# Designing a minibinder for an Oscillospiraceae protein

The target is a putative Se/S carrier protein-like domain-containing protein from Oscillospiraceae.

Target sequence: MVNYYVALESRTHAFLLERRMKNEGIECEISFLPREVMNDLCNMGIKFNESVFPEAIDLLRRCGLPGCSLYKEIVTPDGYIYSEVQI

Starting binder: RNYRDYPPAERKRLMLEDARRRAGDSPVSERDRERLVDAVVGAGRAFRRAFDSAMEVIDGVPDAAARPSLEALLSFLMDGLFDPEDTLDDLR

Structure prediction before any mutation:
Amino acid sequence: MVNYYVALESRTHAFLLERRMKNEGIECEISFLPREVMNDLCNMGIKFNESVFPEAIDLLRRCGLPGCSLYKEIVTPDGYIYSEVQI
Amino acid sequence: RNYRDYPPAERKRLMLEDARRRAGDSPVSERDRERLVDAVVGAGRAFRRAFDSAMEVIDGVPDAAARPSLEALLSFLMDGLFDPEDTLDDLR
Repeated sequence: MVNYYVALESRTHAFLLERRMKNEGIECEISFLPREVMNDLCNMGIKFNESVFPEAIDLLRRCGLPGCSLYKEIVTPDGYIYSEVQI
Repeated sequence: RNYRDYPPAERKRLMLEDARRRAGDSPVSERDRERLVDAVVGAGRAFRRAFDSAMEVIDGVPDAAARPSLEALLSFLMDGLFDPEDTLDDLR
């Protein structure tokens, strides 16, 4: 199972993104960010499953929220590895 | 800026002043800015309630070109009014 995290500049941006994703039928949840992807500005972001990746990436490209960063969560025997994905 | 550092009566006044200050050059009407402030203030201490109420105001604005300006104002108001810990209870 592969998940993605969107890091954002503020809590309000996380709520805005969640609202926009859900309005288009894209399943997601507001979540605390893993330490590996957390920035100094906000510890909350959006988590979504790979099953909705095409819809999610399309929305992210259209939405115009400043400072969005997208990370793929990769499961390994030793834990999680996070790889940035270009939006 | 940090509205939560001011007495409650003064917070709303300062938020209205900040919203009005931006009326001159924006495609957003002063009335819609004031409606946004009222929605946020009227929700009390609940971040999600304030956000949802504010989004009803923003969604009701017919000119989509005004929406980014209202969203920016909302982010500014919410960051100034709510402590970072206020959203922990809204994660369910």

All structures and binding outcomes here are computed predictions, not measurements.

## Step 1: E71→I + M78→L

In the binder's fourth helix, E71 packs against target L16 and forms a salt bridge with target R20, while M78 grazes target R11 and T12. With both replaced, predicted binding is stronger, making this the best design so far. I71 keeps only the L16 contact, L78 remains peripheral, and binder D79 gains a salt bridge to target R11. A nonpolar neighbor may suit L16, though neither substitution is tested alone.

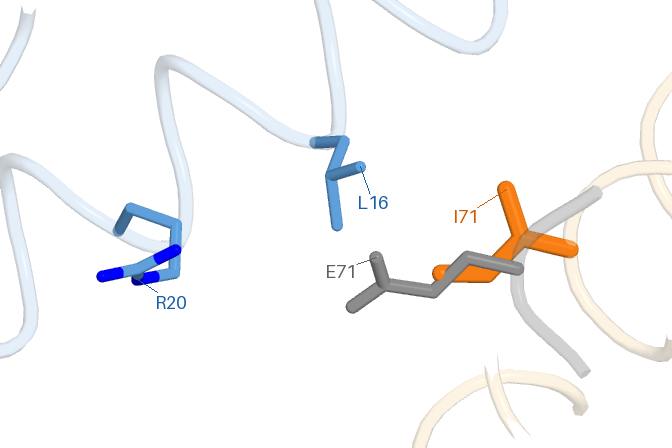
E71→I beside target L16 and R20, with the old side chain gray, the new one orange and target residues blue. In every panel, a dashed line is a polar contact in that particular model; a bond that most other predictions lack is treated as absent in the text.

## Step 2: S75→A + D83→Q

Binder S75 rests against target T12, and D83, in the following loop, makes a backbone hydrogen bond to target R11. Predicted binding is essentially unchanged, and the pair is not kept. Both contacts persist, suggesting that neither needs the original side chain.

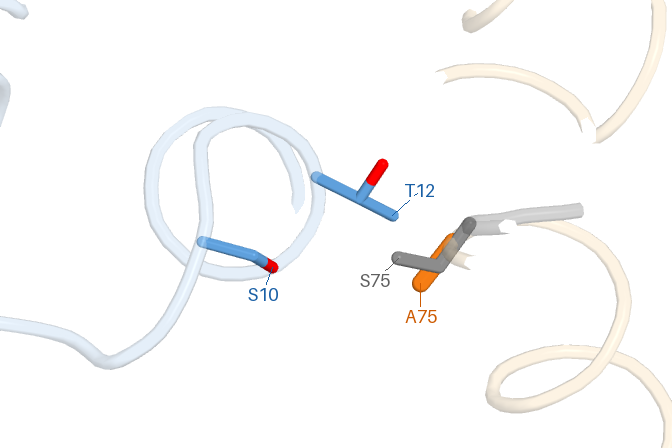
S75→A with target S10 and T12.

## Step 3: T87→M

T87, in the binder's fifth helix, packs against target R11 and M44. The variant scores below the best design so far and is dropped. Methionine touches the same residues, so the contacts alone do not explain the decline.

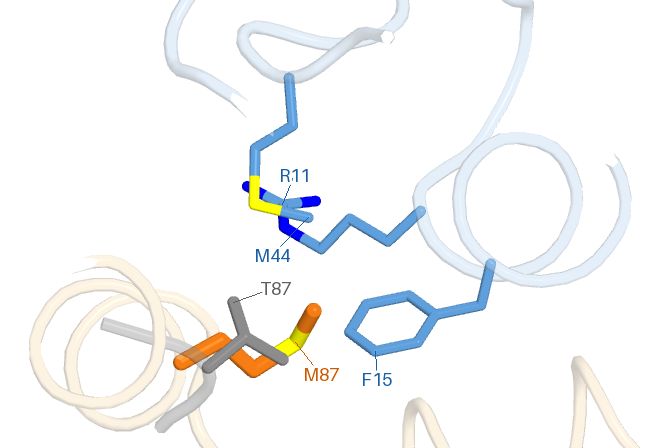
T87→M with target R11, F15 and M44.

## Step 4: I71→Y

Binder I71 lies against target L16. Tyrosine here is expected to reduce affinity, so isoleucine stays. Y71 still reaches L16, but its bulky ring may fit less comfortably.

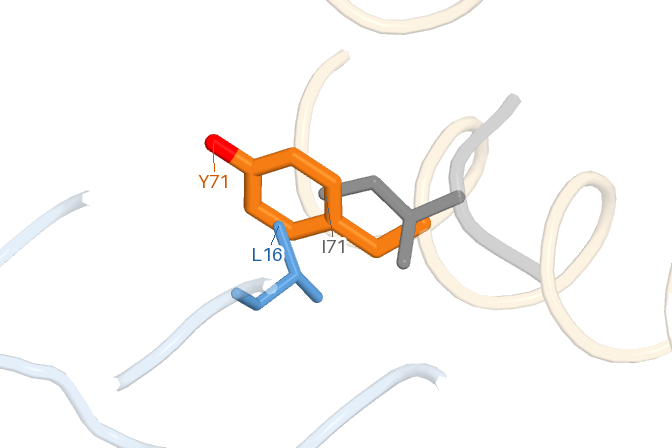
I71→Y beside target L16.

## Step 5: D83→N

Binder D83 has its backbone hydrogen bond to target R11. Asparagine makes no appreciable difference to predicted binding and is not adopted. The bond survives, and the negative charge appears dispensable.

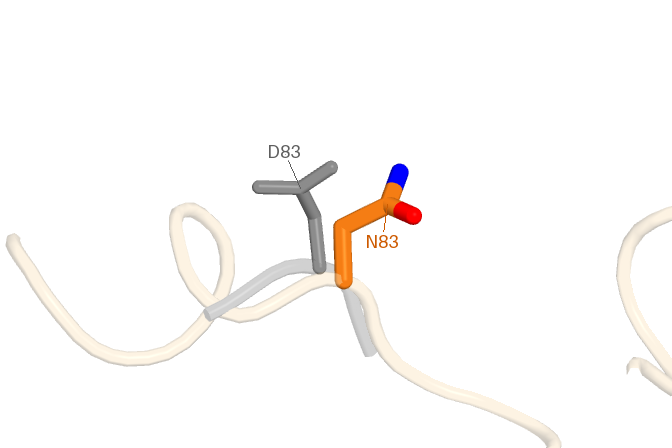
D83→N, with no target residue close enough to be drawn.

## Step 6: D83→Y

The same binder aspartate, bonded through the backbone to target R11, now becomes aromatic. This is expected to enhance affinity, and Y83 is carried forward. The contact is unchanged and does not explain the gain; an effect on the loop's shape is one possibility.

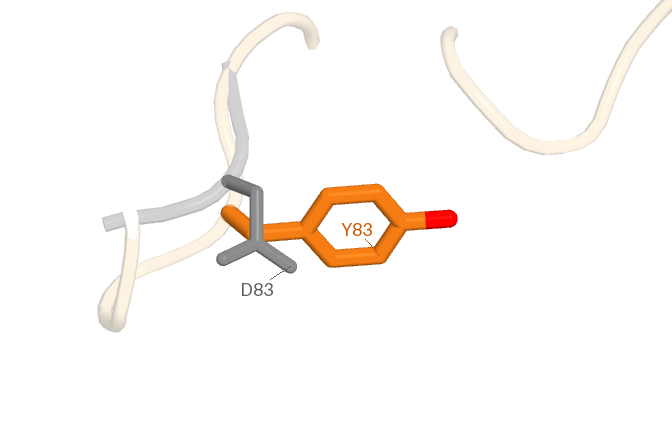
D83→Y, with no target residue near enough to show.

## Step 7: S75→A + L78→Q + T87→V

Binder S75 packs against target T12, L78 brushes target R11 and T12, and T87 now only skims target F32. Predicted binding is much weaker, and the trio is discarded. No reliable bound arrangement emerges. Since S75→A was tolerated in step 2, suspicion falls on the other two substitutions.

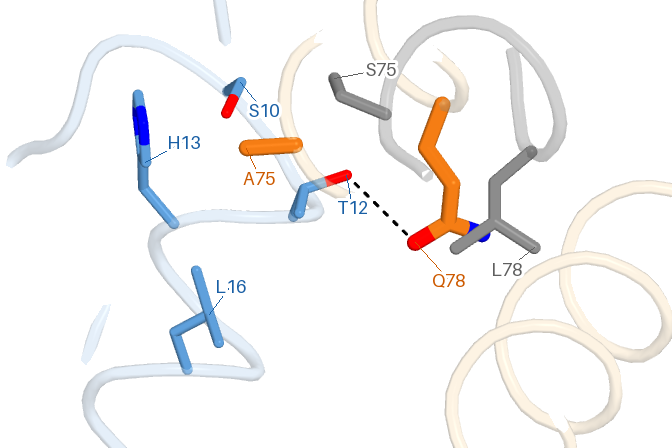
S75→A and L78→Q with target S10, T12, H13 and L16.

## Step 8: L73→I + S75→A + L78→Q

Binder L73 has no consistent target contact, while S75 and L78 sit by target T12 as before. This combination scores above the best design so far and replaces it.

I73 stays off the interface, A75 packs against target T12, and Q78 hydrogen-bonds to that threonine, which leucine's side chain cannot do. Binder F47 also reaches T12, and T87 gains a hydrogen bond to target R11 and packing against target F15. The salt bridge from binder D79 disappears. The contrast with step 7 suggests that T87's hydroxyl, absent in valine, matters, although L73→I also distinguishes the two variants.

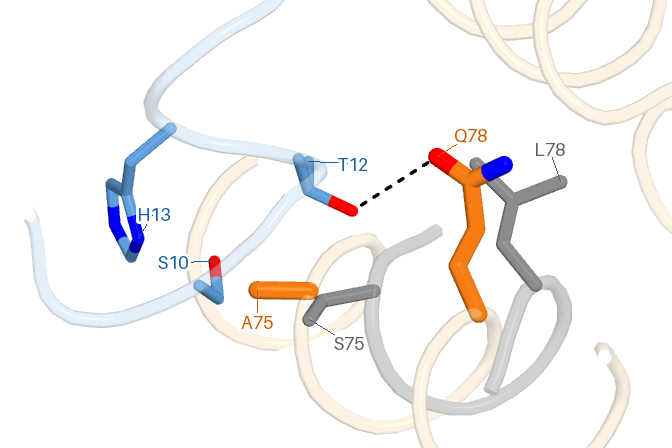
S75→A and L78→Q with target S10, T12 and H13.

## Step 9: F51→L + M55→R + D90→M

In the binder's third helix, F51 spans target T12, F15, L16 and R19, and M55 touches the last two. Binder D90, in the fifth helix, rests against target F15. The variant falls far below the best design so far and is set aside. Its placement on the target is uncertain. Leucine may cover too little surface, and arginine could repel target R19, but the effects cannot be separated.

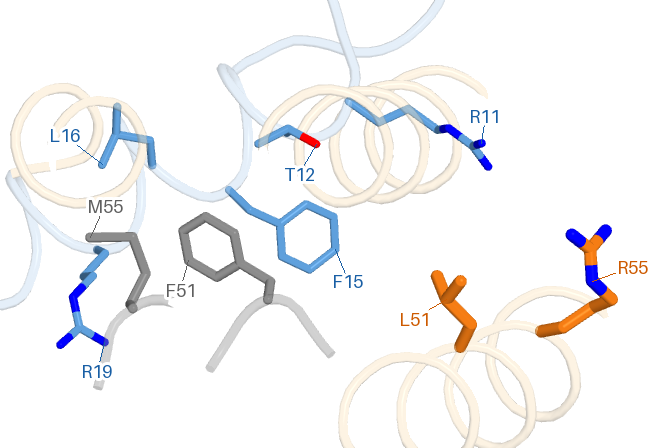
F51→L and M55→R, laid onto the earlier design's pose, with target R11, T12, F15, L16 and R19.

## Step 10: M55→F + D79→N

Binder M55 packs against target L16 and R19, while D79 lightly touches target S10. A large drop in predicted binding follows, and neither substitution is kept. F55 adds target F15 to its contacts, N79 has no steady partner, and the binder shifts. Binder F82 now packs against target R11, but F47 loses target R11, T12 and F15. The rigid ring at 55 may force this shift, though D79→N could contribute.

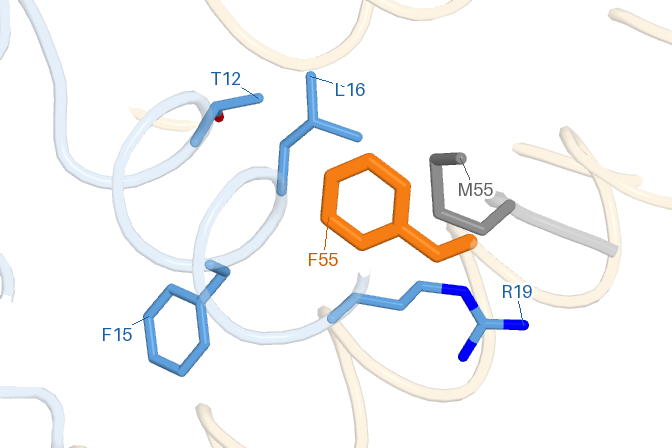
M55→F with target T12, F15, L16 and R19.

## Step 11: R48→Q

R48, in the binder's third helix, packs against target F15 and forms a salt bridge with target E18. Glutamine is expected to reduce affinity sharply, so arginine remains. Q48 loses the bridge and hardly reaches F15. Binder D90 also loses F15, and binder L91 loses target S31 and F32. Arginine's length and charge probably anchor this side of the interface.

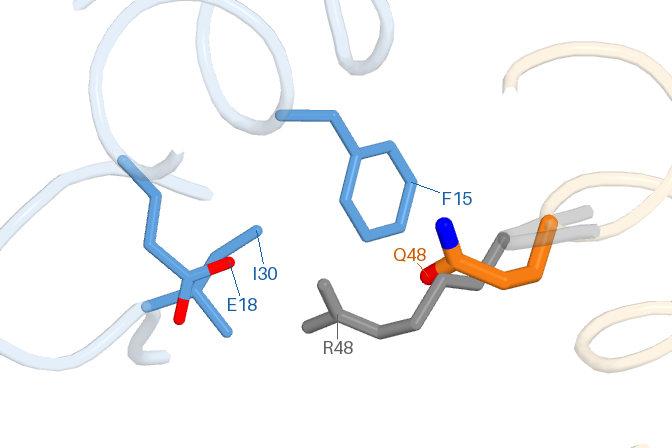
R48→Q with target F15, E18 and I30.

## Step 12: F82→L

F82, in the binder's loop, makes a backbone hydrogen bond to target R11. With leucine, predicted binding is far weaker, and the substitution is rejected. Binder positions 82, 83 and 87 all lose their hydrogen bonds to R11. New contacts from binder L88, L91 and R92 to target S31, F15 and E29, respectively, do not compensate. The ring may hold the loop in shape, which would explain why a side chain matters to a backbone contact.

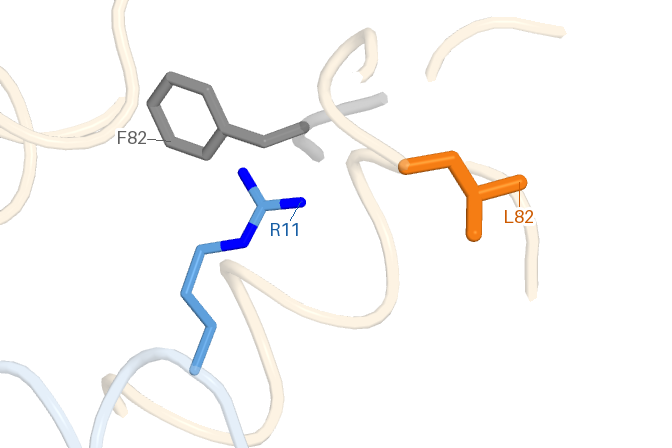
F82→L near target R11.

## Step 13: F51→K + T87→Y

Binder F51 covers target T12, F15, L16 and R19. Binder T87 hydrogen-bonds to target R11 and packs against it, F15 and M44. The pair scores well below the best design so far and is abandoned. No dependable binding geometry is found. Lysine brings charge to a largely nonpolar patch, and tyrosine may crowd threonine's site; either could be responsible.

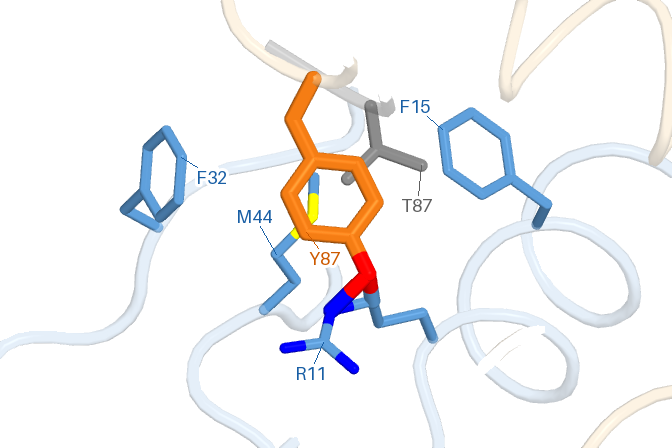
T87→Y with target R11, F15, F32 and M44.

## Step 14: L88→V + L91→A

Near the binder's C-terminus, L88 touches target F32, and L91 packs against target I30, S31, F32 and M44. Predicted binding is stronger with the two smaller residues, and both are carried forward.

V88 keeps its contact, while A91 gives up only M44. Binder R92 now packs against target E29, makes a backbone-to-backbone hydrogen bond with target I30 and gains another backbone hydrogen bond to target S31. Less bulk plausibly lets the tail settle against this strand, though the credit belongs to the pair.

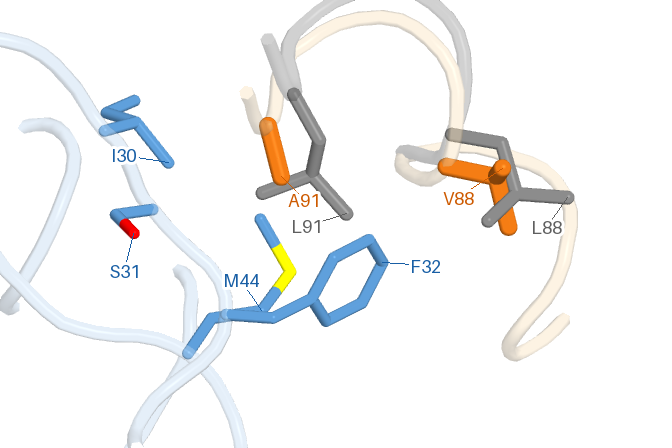
L88→V and L91→A with target I30, S31, F32 and M44.

## Step 15: F47→Q + R48→N + D90→E

Binder F47, R48 and D90 all touch target F15. F47 also packs against target R11 and T12, and R48 pairs with target E18. Together these substitutions are expected to reduce affinity greatly, and none is retained. The binder has no convincing placement. Losing both an aromatic ring and the salt bridge is a likely cause, with the role of D90→E unresolved.

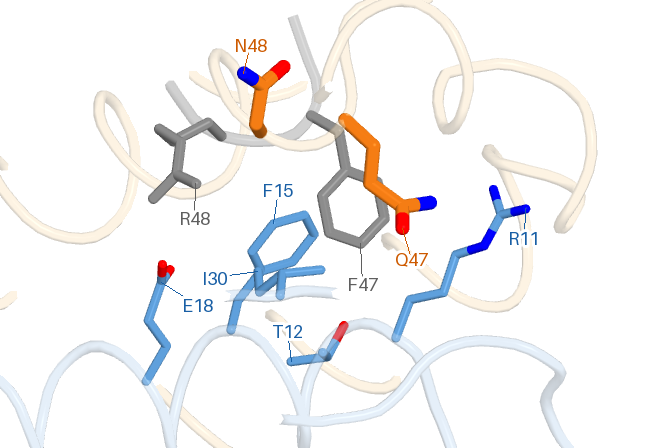
F47→Q and R48→N with target R11, T12, F15, E18 and I30.

## Step 16: R48→H

Binder R48 again starts against target F15, with its salt bridge to target E18. Histidine gives weaker predicted binding and is not kept. H48 retains the packing but loses the bridge. Binder Q78 gains a backbone hydrogen bond to target R11, while D90 loses target F15 and A91 loses target I30 and S31. The decline is milder than with glutamine, perhaps because the ring still covers F15.

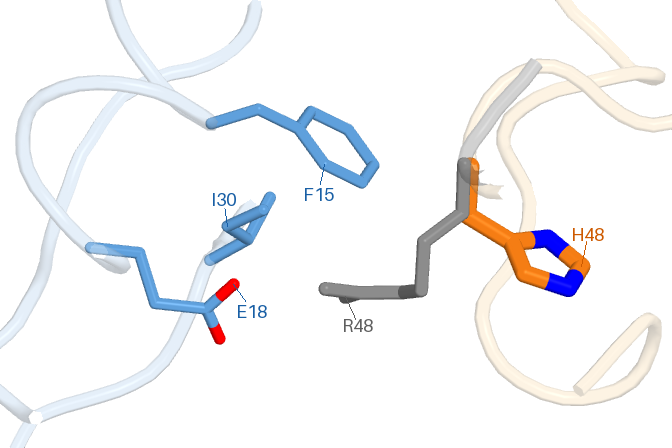
R48→H with target F15, E18 and I30.

## The resulting design

The overall best design comes from step 14. It carries E71→I + L73→I + S75→A + M78→Q + D83→Y + L88→V + L91→A. Its predicted binding is far stronger than the starting binder's, and its interface is modelled with confidence.

Final binder: RNYRDYPPAERKRLMLEDARRRAGDSPVSERDRERLVDAVVGAGRAFRRAFDSAMEVIDGVPDAAARPSLIAILAFLQDGLFYPEDTVDDAR

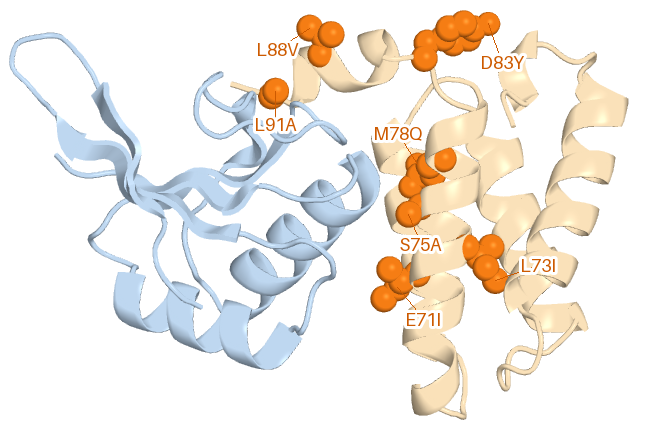
The whole final complex, with the target pale blue, the binder pale orange and side chains that differ from the start as orange spheres.

## What this target wants from a binder

The predictions favor nonpolar cover over the target helix bearing T12, F15 and L16. Binder F47, F51 and M55 supply much of it, and every variant altering them fares much worse, although always alongside other substitutions. Isoleucine is preferred to tyrosine at binder position 71. At the edges, binder R48 and D59 pair with target E18 and R19. Position 48 has the more direct evidence, favoring a long, positive side chain over glutamine or histidine.

Around target R11 and T12, the favored binder has small A75, hydrogen-bonding Q78 and T87, and aromatic F82 and Y83 in the loop. Along the target strand from E29 to F32, compact V88 and A91 appear to leave room for binder R92 to form backbone hydrogen bonds and a salt bridge with E29.

The predictions argue against shrinking binder F82, replacing T87, removing the charge of R48, or putting positive charge at 51 or 55. They also caution against adding bulk merely to reach more of the target, since a new contact can come at the expense of established ones.